The starting design was a 64-residue minibinder that laid two helices and their connecting loop against a largely helical target, a DUF2059 domain-containing protein from Dermacoccus. All structures and binding outcomes described here were computed, not measured.

Target: MSLSEKLLAPAVRPAVAADLAATIDTEVSNKRGLSGAAIKTGYAAAKKKADVPKVLNENLEQITAIFDPYWEQFGGQGDFGAYLAGRGDEVTADILKVADARAQATSRDQISKVYGSMRGKAADLIKESLPAIGATLQKHAG

Starting binder: NNFSSFSSKKDFKEFLKKEHKELFPEAAAVAMLFLFFADFDNIEEFLEELKEAIEKILEKYVSQ

A model of the two together, with the target as the first chain:
């Protein structure tokens, strides 16, 4: 059974979205220093504009589809978070491919320029969070 | 890294501008991912608000 088939089941899906949101909250809360203050400020501002669990739930098909080939190759034994982290550049590139498509759809030059400057930082933050994200997905796939 | 250690007001402003340029992408990174997936259509206004928020963080940092 694929990761998508397990996590998109109606009985499981809301809990997956809520736990992913909690994982992101925790990862952001652990950021330190001036960089951490900036990241926390940006995330807090975004939460005023969007309901994070709702956004994750509404996009869960796309999110789980990114991880399906990794879950299949992982084989269900061991620590999926560690597995994703070991392939961190690949996983991060796949996630950002979706974000790239969304940024291109805006057709606004200033948004495209800002996205270009932040994309590298987003890649780093995603990569750092893969152990926790993978653990959260595995908890529900289990 | 406080205001009194700079040789001029111009040098201090250039320092703040450089630090803002380094921090803004980090502040925007997580936020923009969620706002793109939420189909939020006021991203330009959000980014201006965020730029101002980062300026305030830097002012607090250098004024301690």
């Amino acid at each position: 059974m694929s990761l998508s088939e397990k996590l998109l089941a109606p009985a499981v899906r809301p809990a997956v979205a809520a736990d992913l949101a909690a994982t992101i909250d925790t990862e952001v809360s652990n950021k330190r220093g001036l960089s951490g203050a900036a990241i926390k400020t940006g995330y807090a501002a975004a939460k005023k504009k969007a309901d994070v669990p709702k956004v994750l739930n509404e996009n869960l098909e796309q999110i789980t589809a990114i991880f399906d080939p990794y879950w299949e190759q992982f084989g269900g034994q061991g620590d999926f978070g560690a597995y994703l982290a070991g392939r961190g550049d690949e996983v991060t590139a796949d996630i950002l491919k979706v974000a790239d498509a969304r940024a291109q759809a805006t057709s606004r030059d200033q948004i495209s320029k800002v996205y270009g400057s932040m994309r590298g930082k987003a890649a780093d933050l995603i990569k750092e969070s893969l152990p926790a994200i993978g653990a959260t997905l595995q908890k529900h796939a289990g | 890294n406080n205001f009194s250690s700079f040789s001029s007001k111009k040098d201090f402003k250039e320092f703040l501008k450089k630090e803002h340029k380094e921090l803004f992408p980090e502040a925007a990174a997580v936020a923009m991912l969620f706002l793109f997936f939420a189909d939020f259509d006021n991203i330009e206004e959000f980014l201006e608000e965020l730029k101002e928020a980062i300026e305030k963080i830097l002012e607090k940092y250098v004024s301690q």

The binder's first helix lay between the target stretch from Leu34 to Tyr43 and the target helix carrying Val114, Met118 and Lys121. Its loop set Phe36 and Phe37 against target Arg102. Its second helix ran back past the target's basic Arg108 and Lys49 and ended beside target Leu34.

## Trial 1

Val30Ser, Phe36Glu and Phe37Ile together made the binder less sticky toward the target in the prediction, and were dropped. Binder Ser30 traded packing on target Tyr43 for hydrogen bonds to the target backbone. In the binder loop, Glu36 stayed against target Arg102 but lost the ring's contacts with target Ala103, Ile111 and Tyr115, while Ile37 shifted from target Val98 toward Val55. Putting polar groups into mostly nonpolar surroundings may have cost more than the new hydrogen bonds returned.

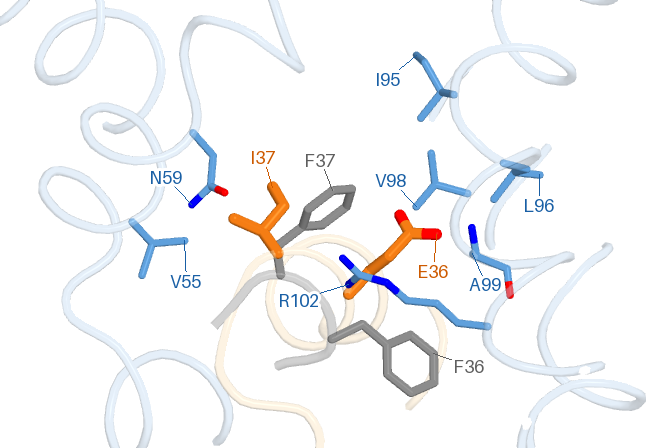
Phe36Glu and Phe37Ile, with old side chains in gray and new ones in orange, beside target Val55, Asn59, Val98 and Arg102 in blue. Throughout, dashed lines are the polar contacts of just the one model drawn; some don't hold up in repeat predictions, and the text doesn't count them.

## Trial 2

For Phe40Gln, the computed call was worse binding, so the starting design stayed. Binder Phe40 had rested on target Lys49, which the glutamine only grazed. A lysine's long hydrocarbon stem makes a useful packing surface, and losing that contact with nothing in exchange probably explained the decline.

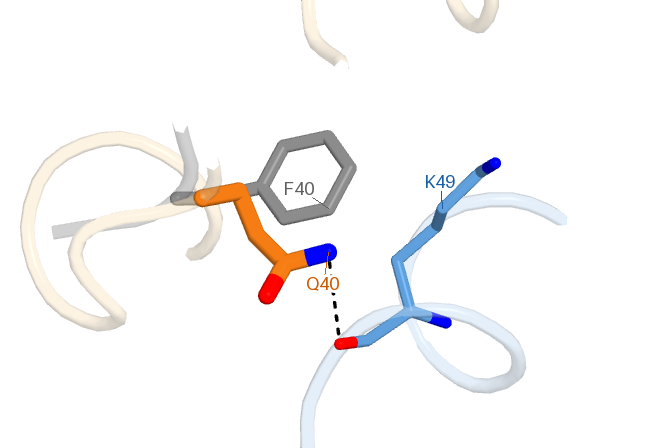
Phe40Gln beside target Lys49.

## Trial 3

With Phe24Pro, Ala29Met, Phe40Met and Leu50Gly applied, predicted binding was greatly reduced, and all were discarded. The binder could not be placed reliably, so there were no new contacts to read. Previously its Phe24 had touched target Val114, and its Ala29 had sat against target Lys121 and Ala122. Proline and glycine both tend to destabilize helices, and methionine may have crowded the alanine's site, but these effects could not be separated.

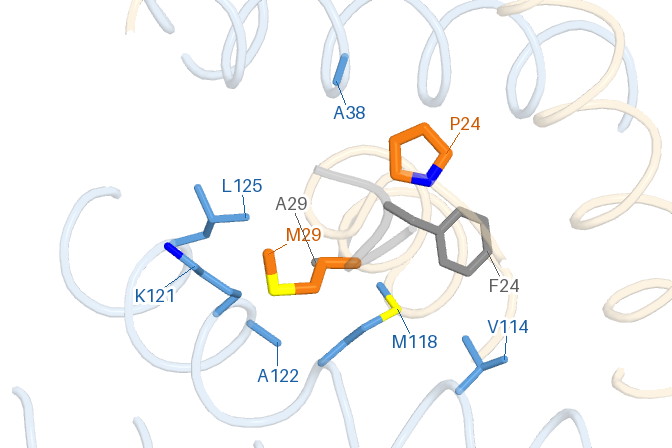
Ala29Met and Phe24Pro with target Val114, Met118, Lys121 and Ala122.

## Trial 4

The binder bearing Phe46Val was predicted to stick better than the starting design, and became the best design so far. The ring had covered target Ala45, Ala46 and Lys49, whereas valine kept only the lysine. Elsewhere, binder Val30 gained target Ile39 and Gly42, and binder Glu22 formed a salt bridge with target Lys121, although other contacts went, including binder Glu49's bridge to target Lys49. The smaller side chain may have let the first helix settle more favorably.

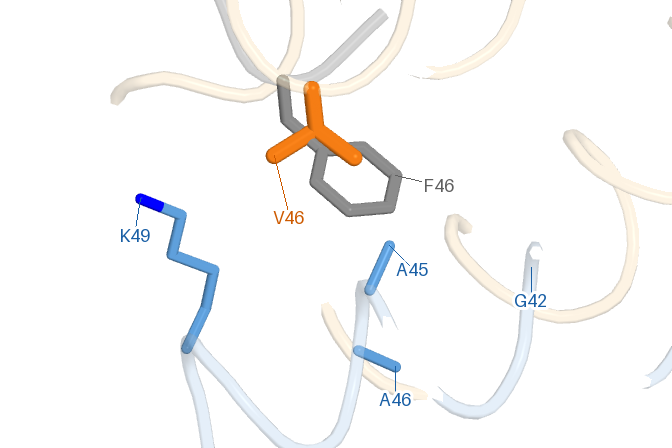
Phe46Val with target Gly42, Ala45, Ala46 and Lys49.

## Trial 5

Ala29Asp seemed to hurt modelled binding badly and was rejected. Binder Ala29 had nestled among target Met118, Lys121 and Ala122; with aspartate, no trustworthy arrangement of the complex emerged. Despite the nearby lysine, this spot was probably too tight and too nonpolar for a carboxylate.

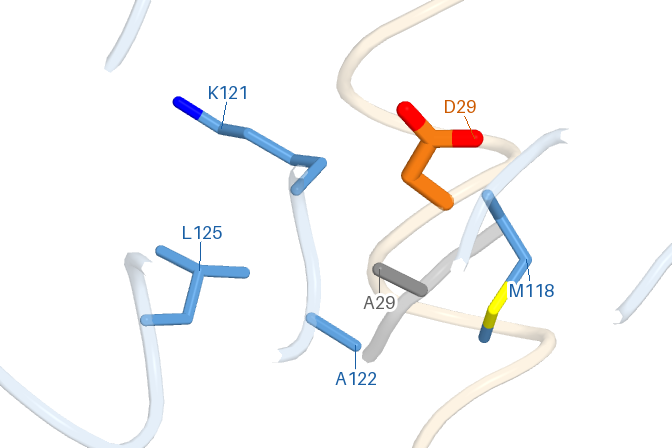
Ala29Asp with target Met118, Lys121, Ala122 and Leu125.

## Trial 6

Predicted affinity after Glu22Lys, Pro25Ala and Asn42Asp stood above that of the best design so far, and all three were carried forward. Binder position 22 gave up its salt bridge to target Lys121, but binder Glu26 took over the pairing. Binder Ala25 kept the proline's contact with target Met118 while losing target Ser117, and binder position 42 had no lasting contact either way. Replacing a proline within a helix plausibly helped, though that mutation was not tested alone.

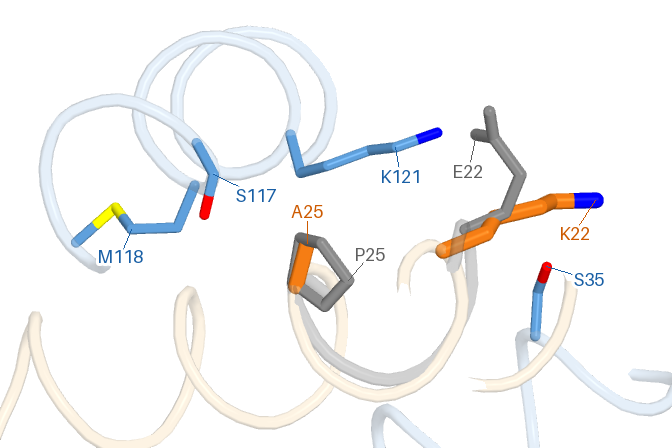
Pro25Ala and Glu22Lys with target Ser35, Ser117, Met118 and Lys121.

## Trial 7

Asp41Tyr, Glu44Lys and Glu45Phe left the modelled binder about as sticky as before, and were not kept. Reversing the charge at binder position 44 removed a salt bridge to target Arg108 and packing on target Ile111. Binder Tyr41, however, leaned on target Arg102 and made a backbone hydrogen bond to target Arg108, while binder Phe45 found no steady partner. The gains and losses may have cancelled.

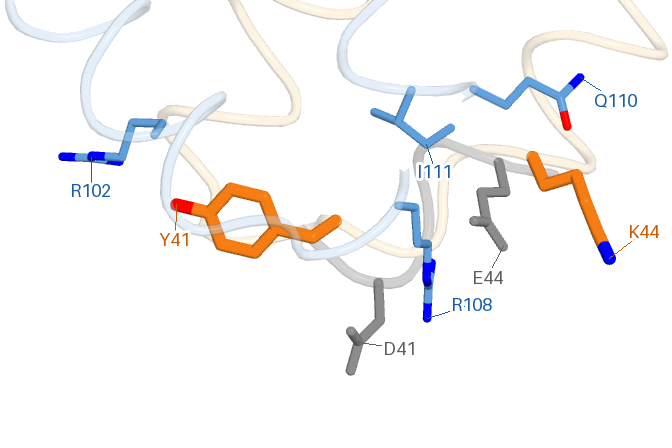
Glu44Lys and Asp41Tyr with target Arg102, Arg108, Gln110 and Ile111.

## Trial 8

On Ala29Leu, Val30Arg, Phe37Met and Phe40Ile, the computed verdict was far worse binding, and the set was dropped. Binder Val30 had fitted against target Ile39, Gly42 and Tyr43; arginine reached a salt bridge with target Glu128 but came close to the like charge of target Lys31. Binder Leu29 touched target Leu125 instead of Lys121, and binder Glu26 lost its bridge to that lysine. Binder Met37 let go of target Asn59 and Val98, while binder Ile40 stayed out of contact. Added bulk at binder positions 29 and 30 may have displaced the first helix.

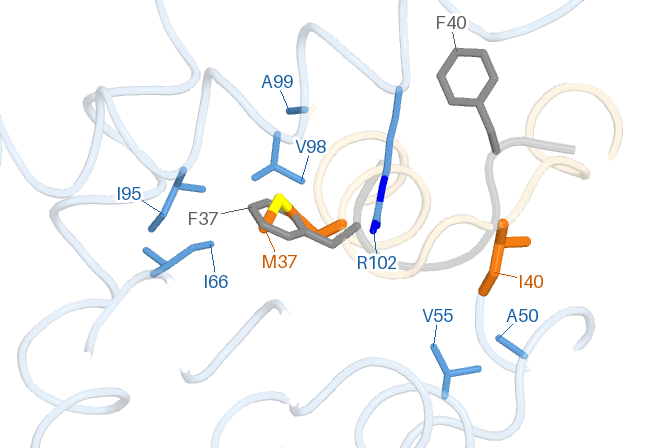
Phe37Met and Phe40Ile, with the old binder laid onto the new pose, near target Ala50, Val55, Val98 and Arg102.

## Trial 9

With Phe15Tyr, Asp42Asn and Tyr61Phe in place, binding was expected to be roughly maintained, and the best design so far stayed. Binder position 15 remained off the interface, and binder Asn42 picked up target Lys49 amid small shifts around the loop. Binder Phe61 lay on target Leu34 as the tyrosine had, suggesting that the hydroxyl mattered little.

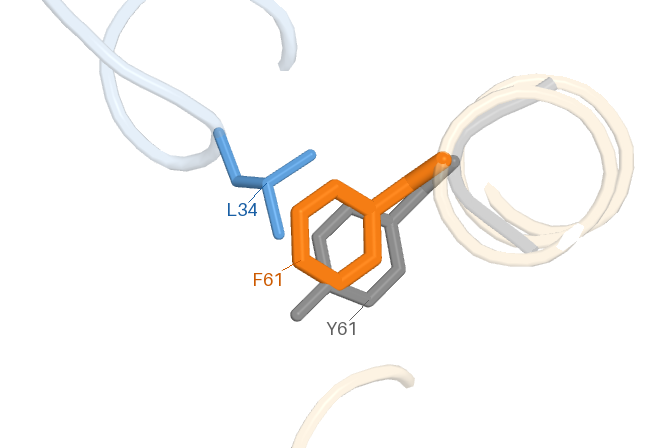
Tyr61Phe beside target Leu34.

## Trial 10

The binder carrying Phe15Trp, Ala28Ser, Phe34Thr and Phe40Asp was predicted to hold the target better than the best design so far, and replaced it. Binder Phe40 had by now lost any steady contact, whereas Asp40 formed a salt bridge with target Arg102, hydrogen-bonded to target Thr106 and rested against target Arg108 and Ile111. Binder Thr34 kept target Tyr43 and Ala46 but no longer reached Ile24 or Val52. Binder Ser28 gained target Met118, and binder Trp15 stayed clear of the target. An acid between two arginines was an attractive explanation, but the gain could only be assigned to the whole set.

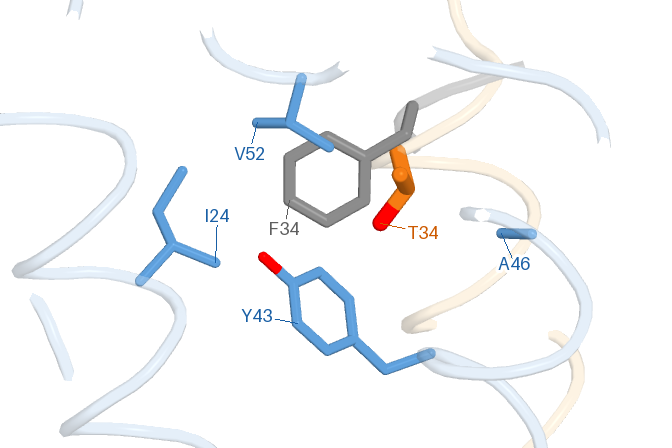
Phe34Thr with target Ile24, Tyr43, Ala46 and Val52.

## Trial 11

Computed affinity after Val30Trp, Leu47Val, Glu49Arg and Leu58Phe fell far below that of the best design so far, so none was retained. Binder Trp30 reached further than valine had, to target Ile24, Val28 and Leu125, but its neighbor Ala29 came away from target Met118. Binder Val47 lost target Ile111, binder Arg49 forfeited the salt bridge to target Lys48, and binder Phe58 made no lasting contact. The indole may have acted as a wedge while the second helix lost some of its grip.

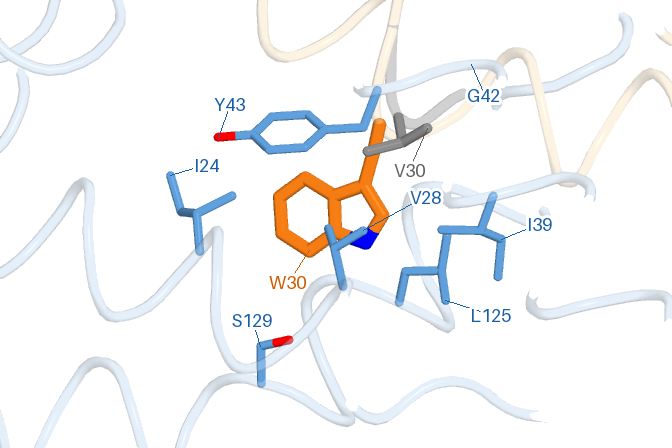
Val30Trp with target Ile24, Val28, Ile39, Tyr43 and Leu125.

## Trial 12

Leu47Phe rendered the binder neither appreciably more nor less sticky in the prediction, and leucine stayed. Both side chains covered target Ile111 and Val114, although with the ring present, binder Ser28 and Met32 shed some packing. This hydrophobic patch apparently accepted a larger residue without rewarding it.

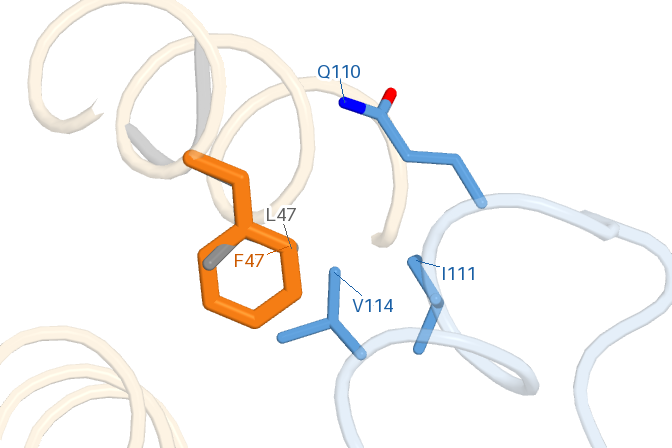
Leu47Phe with target Gln110, Ile111 and Val114.

## Trial 13

For Ser4Asp, Phe36Leu and Phe37Asn, the call was no real difference in predicted binding, and they were set aside. Binder Leu36 lost target Val98 but preserved packing on target Ala99 and Arg102, along with the backbone hydrogen bond to that arginine. Binder Asn37 exchanged packing on target Val55 and Asn59 for a hydrogen bond to the latter, and binder position 4 stayed off the interface. The loop did not appear to need aromatic rings.

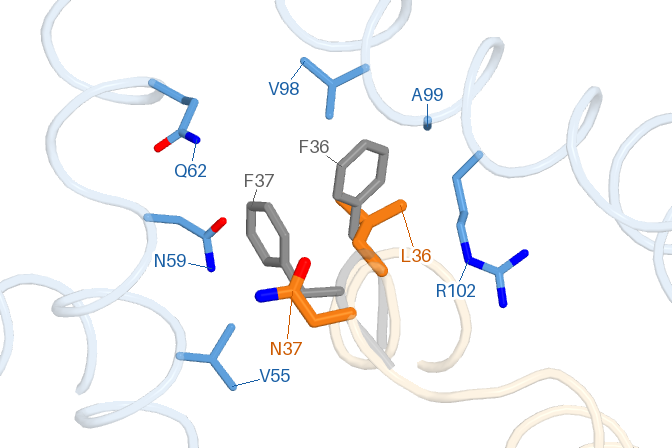
Phe36Leu and Phe37Asn with target Val55, Asn59, Val98, Ala99 and Arg102.

## Trial 14

With Lys10Glu, Thr34Ile and Asp42Ala applied, modelled binding was essentially maintained, and the design was left as it was. Binder Ile34 met target Tyr43 and Ala46 just as threonine had, and binder position 10 had no regular partner. Binder Ala42 still touched target Lys49 but could not form the salt bridge, which suggests that this pairing was dispensable.

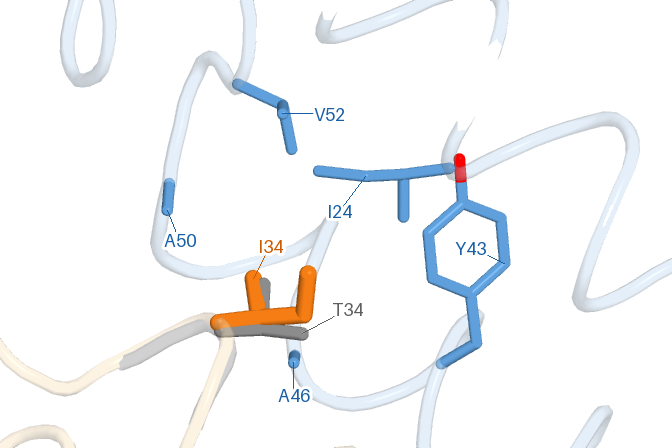
Thr34Ile with target Ile24, Tyr43, Ala46 and Val52.

## Trial 15

The binder bearing Glu26Tyr, Ala38Trp and Asp42Glu was predicted to stick less well than the best design so far, and was discarded. Binder Tyr26 gained packing on target Ile39 and Leu125 at the price of a hydrogen bond to target Ser35 and the bridge to target Lys121. Binder Trp38 pressed onto target Lys49 and Ala50, while binder Glu42 lost the bridge to that lysine. Binder Val46 and Leu47 also lost contacts, so the bulky tryptophan may have disturbed the second helix.

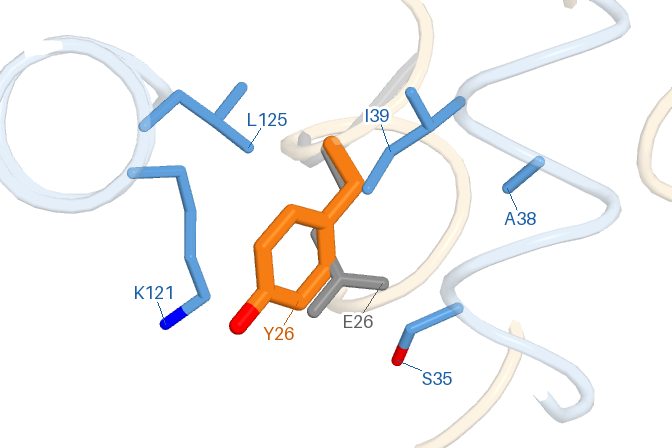
Glu26Tyr with target Ser35, Ile39, Lys121 and Leu125.

## Trial 16

Met32Phe seemed not to matter for computed binding, and was not adopted. The ring kept the methionine's contacts with target Tyr115 and Met118 and swapped target Val114 for Arg102 and Ala103. There appeared to be room here for either large hydrophobic side chain.

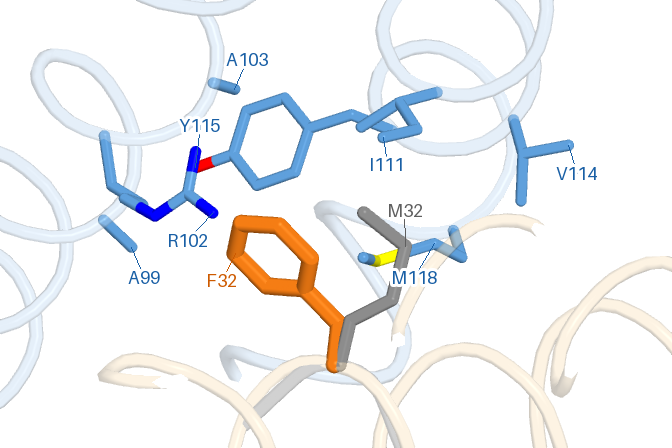
Met32Phe with target Arg102, Ala103, Val114, Tyr115 and Met118.

## Trial 17

Predicted affinity after Glu26Tyr, Met32Phe and Phe36Leu stood about level with that of the best design so far, which was retained. Binder Tyr26 again traded polar bonds for packing, binder Phe32 extended to target Ala99, Arg102 and Ala103, and binder Leu36 kept the phenylalanine's partners. Tolerance of Glu26Tyr here pointed toward Ala38Trp or Asp42Glu as the trouble in trial 15, although its new companions could have masked a cost.

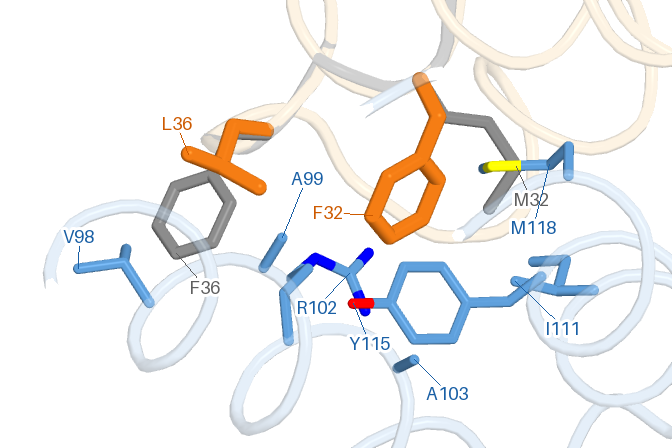
Met32Phe and Phe36Leu with target Val98, Ala99, Arg102, Tyr115 and Met118.

## The final design and what the target wants

The overall best design came from trial 10. It carried Phe15Trp, Glu22Lys, Pro25Ala, Ala28Ser, Phe34Thr, Phe40Asp, Asn42Asp and Phe46Val, and was predicted to bind far better than the start, with a confidently modelled interface.

Final binder: NNFSSFSSKKDFKEWLKKEHKKLFAEASAVAMLTLFFADDDDIEEVLEELKEAIEKILEKYVSQ

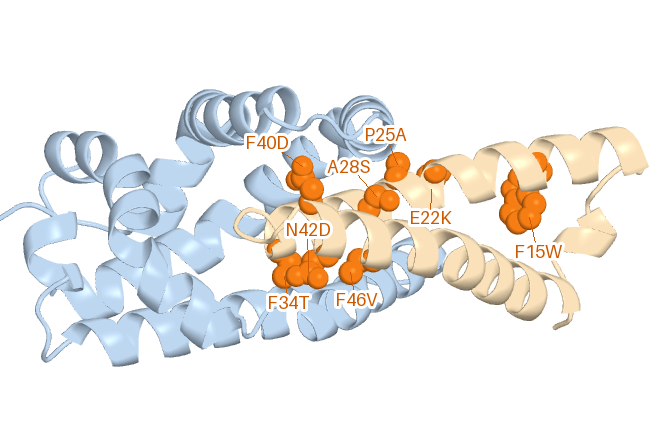
The whole final complex, with the target in pale blue, the binder in pale orange and side chains that differ from the start as orange spheres.

The predictions favored a compact, nonpolar center on the binder's first helix: Ala29 against target Met118, Lys121 and Ala122, and Val30 against target Ile39, Gly42 and Tyr43. Every trial that altered either fared worse, although only Ala29Asp was tested alone. Smaller also suited binder position 46, where valine outperformed phenylalanine.

The surrounding hydrophobic sites were more forgiving. The binder could carry methionine or phenylalanine at 32, facing target Tyr115 and Met118, and leucine or phenylalanine at both 36, facing target Arg102, and 47, facing target Ile111 and Val114. Threonine or isoleucine served at binder position 34.

Around this core, the favored design answered the target's basic residues with acids: binder Asp40 met target Arg102, binder Asp41 and Glu44 met target Arg108, and other binder acids met target Lys48, Lys49 and Lys121. Several of these bridges could be traded away without a predicted penalty.

The predictions argued against bulk or charge at binder positions 29 and 30 and, less directly, against proline or glycine within the helices and tryptophan at binder position 38. Overall, they favored modest side chains that fit closely over large ones that reached more of the target.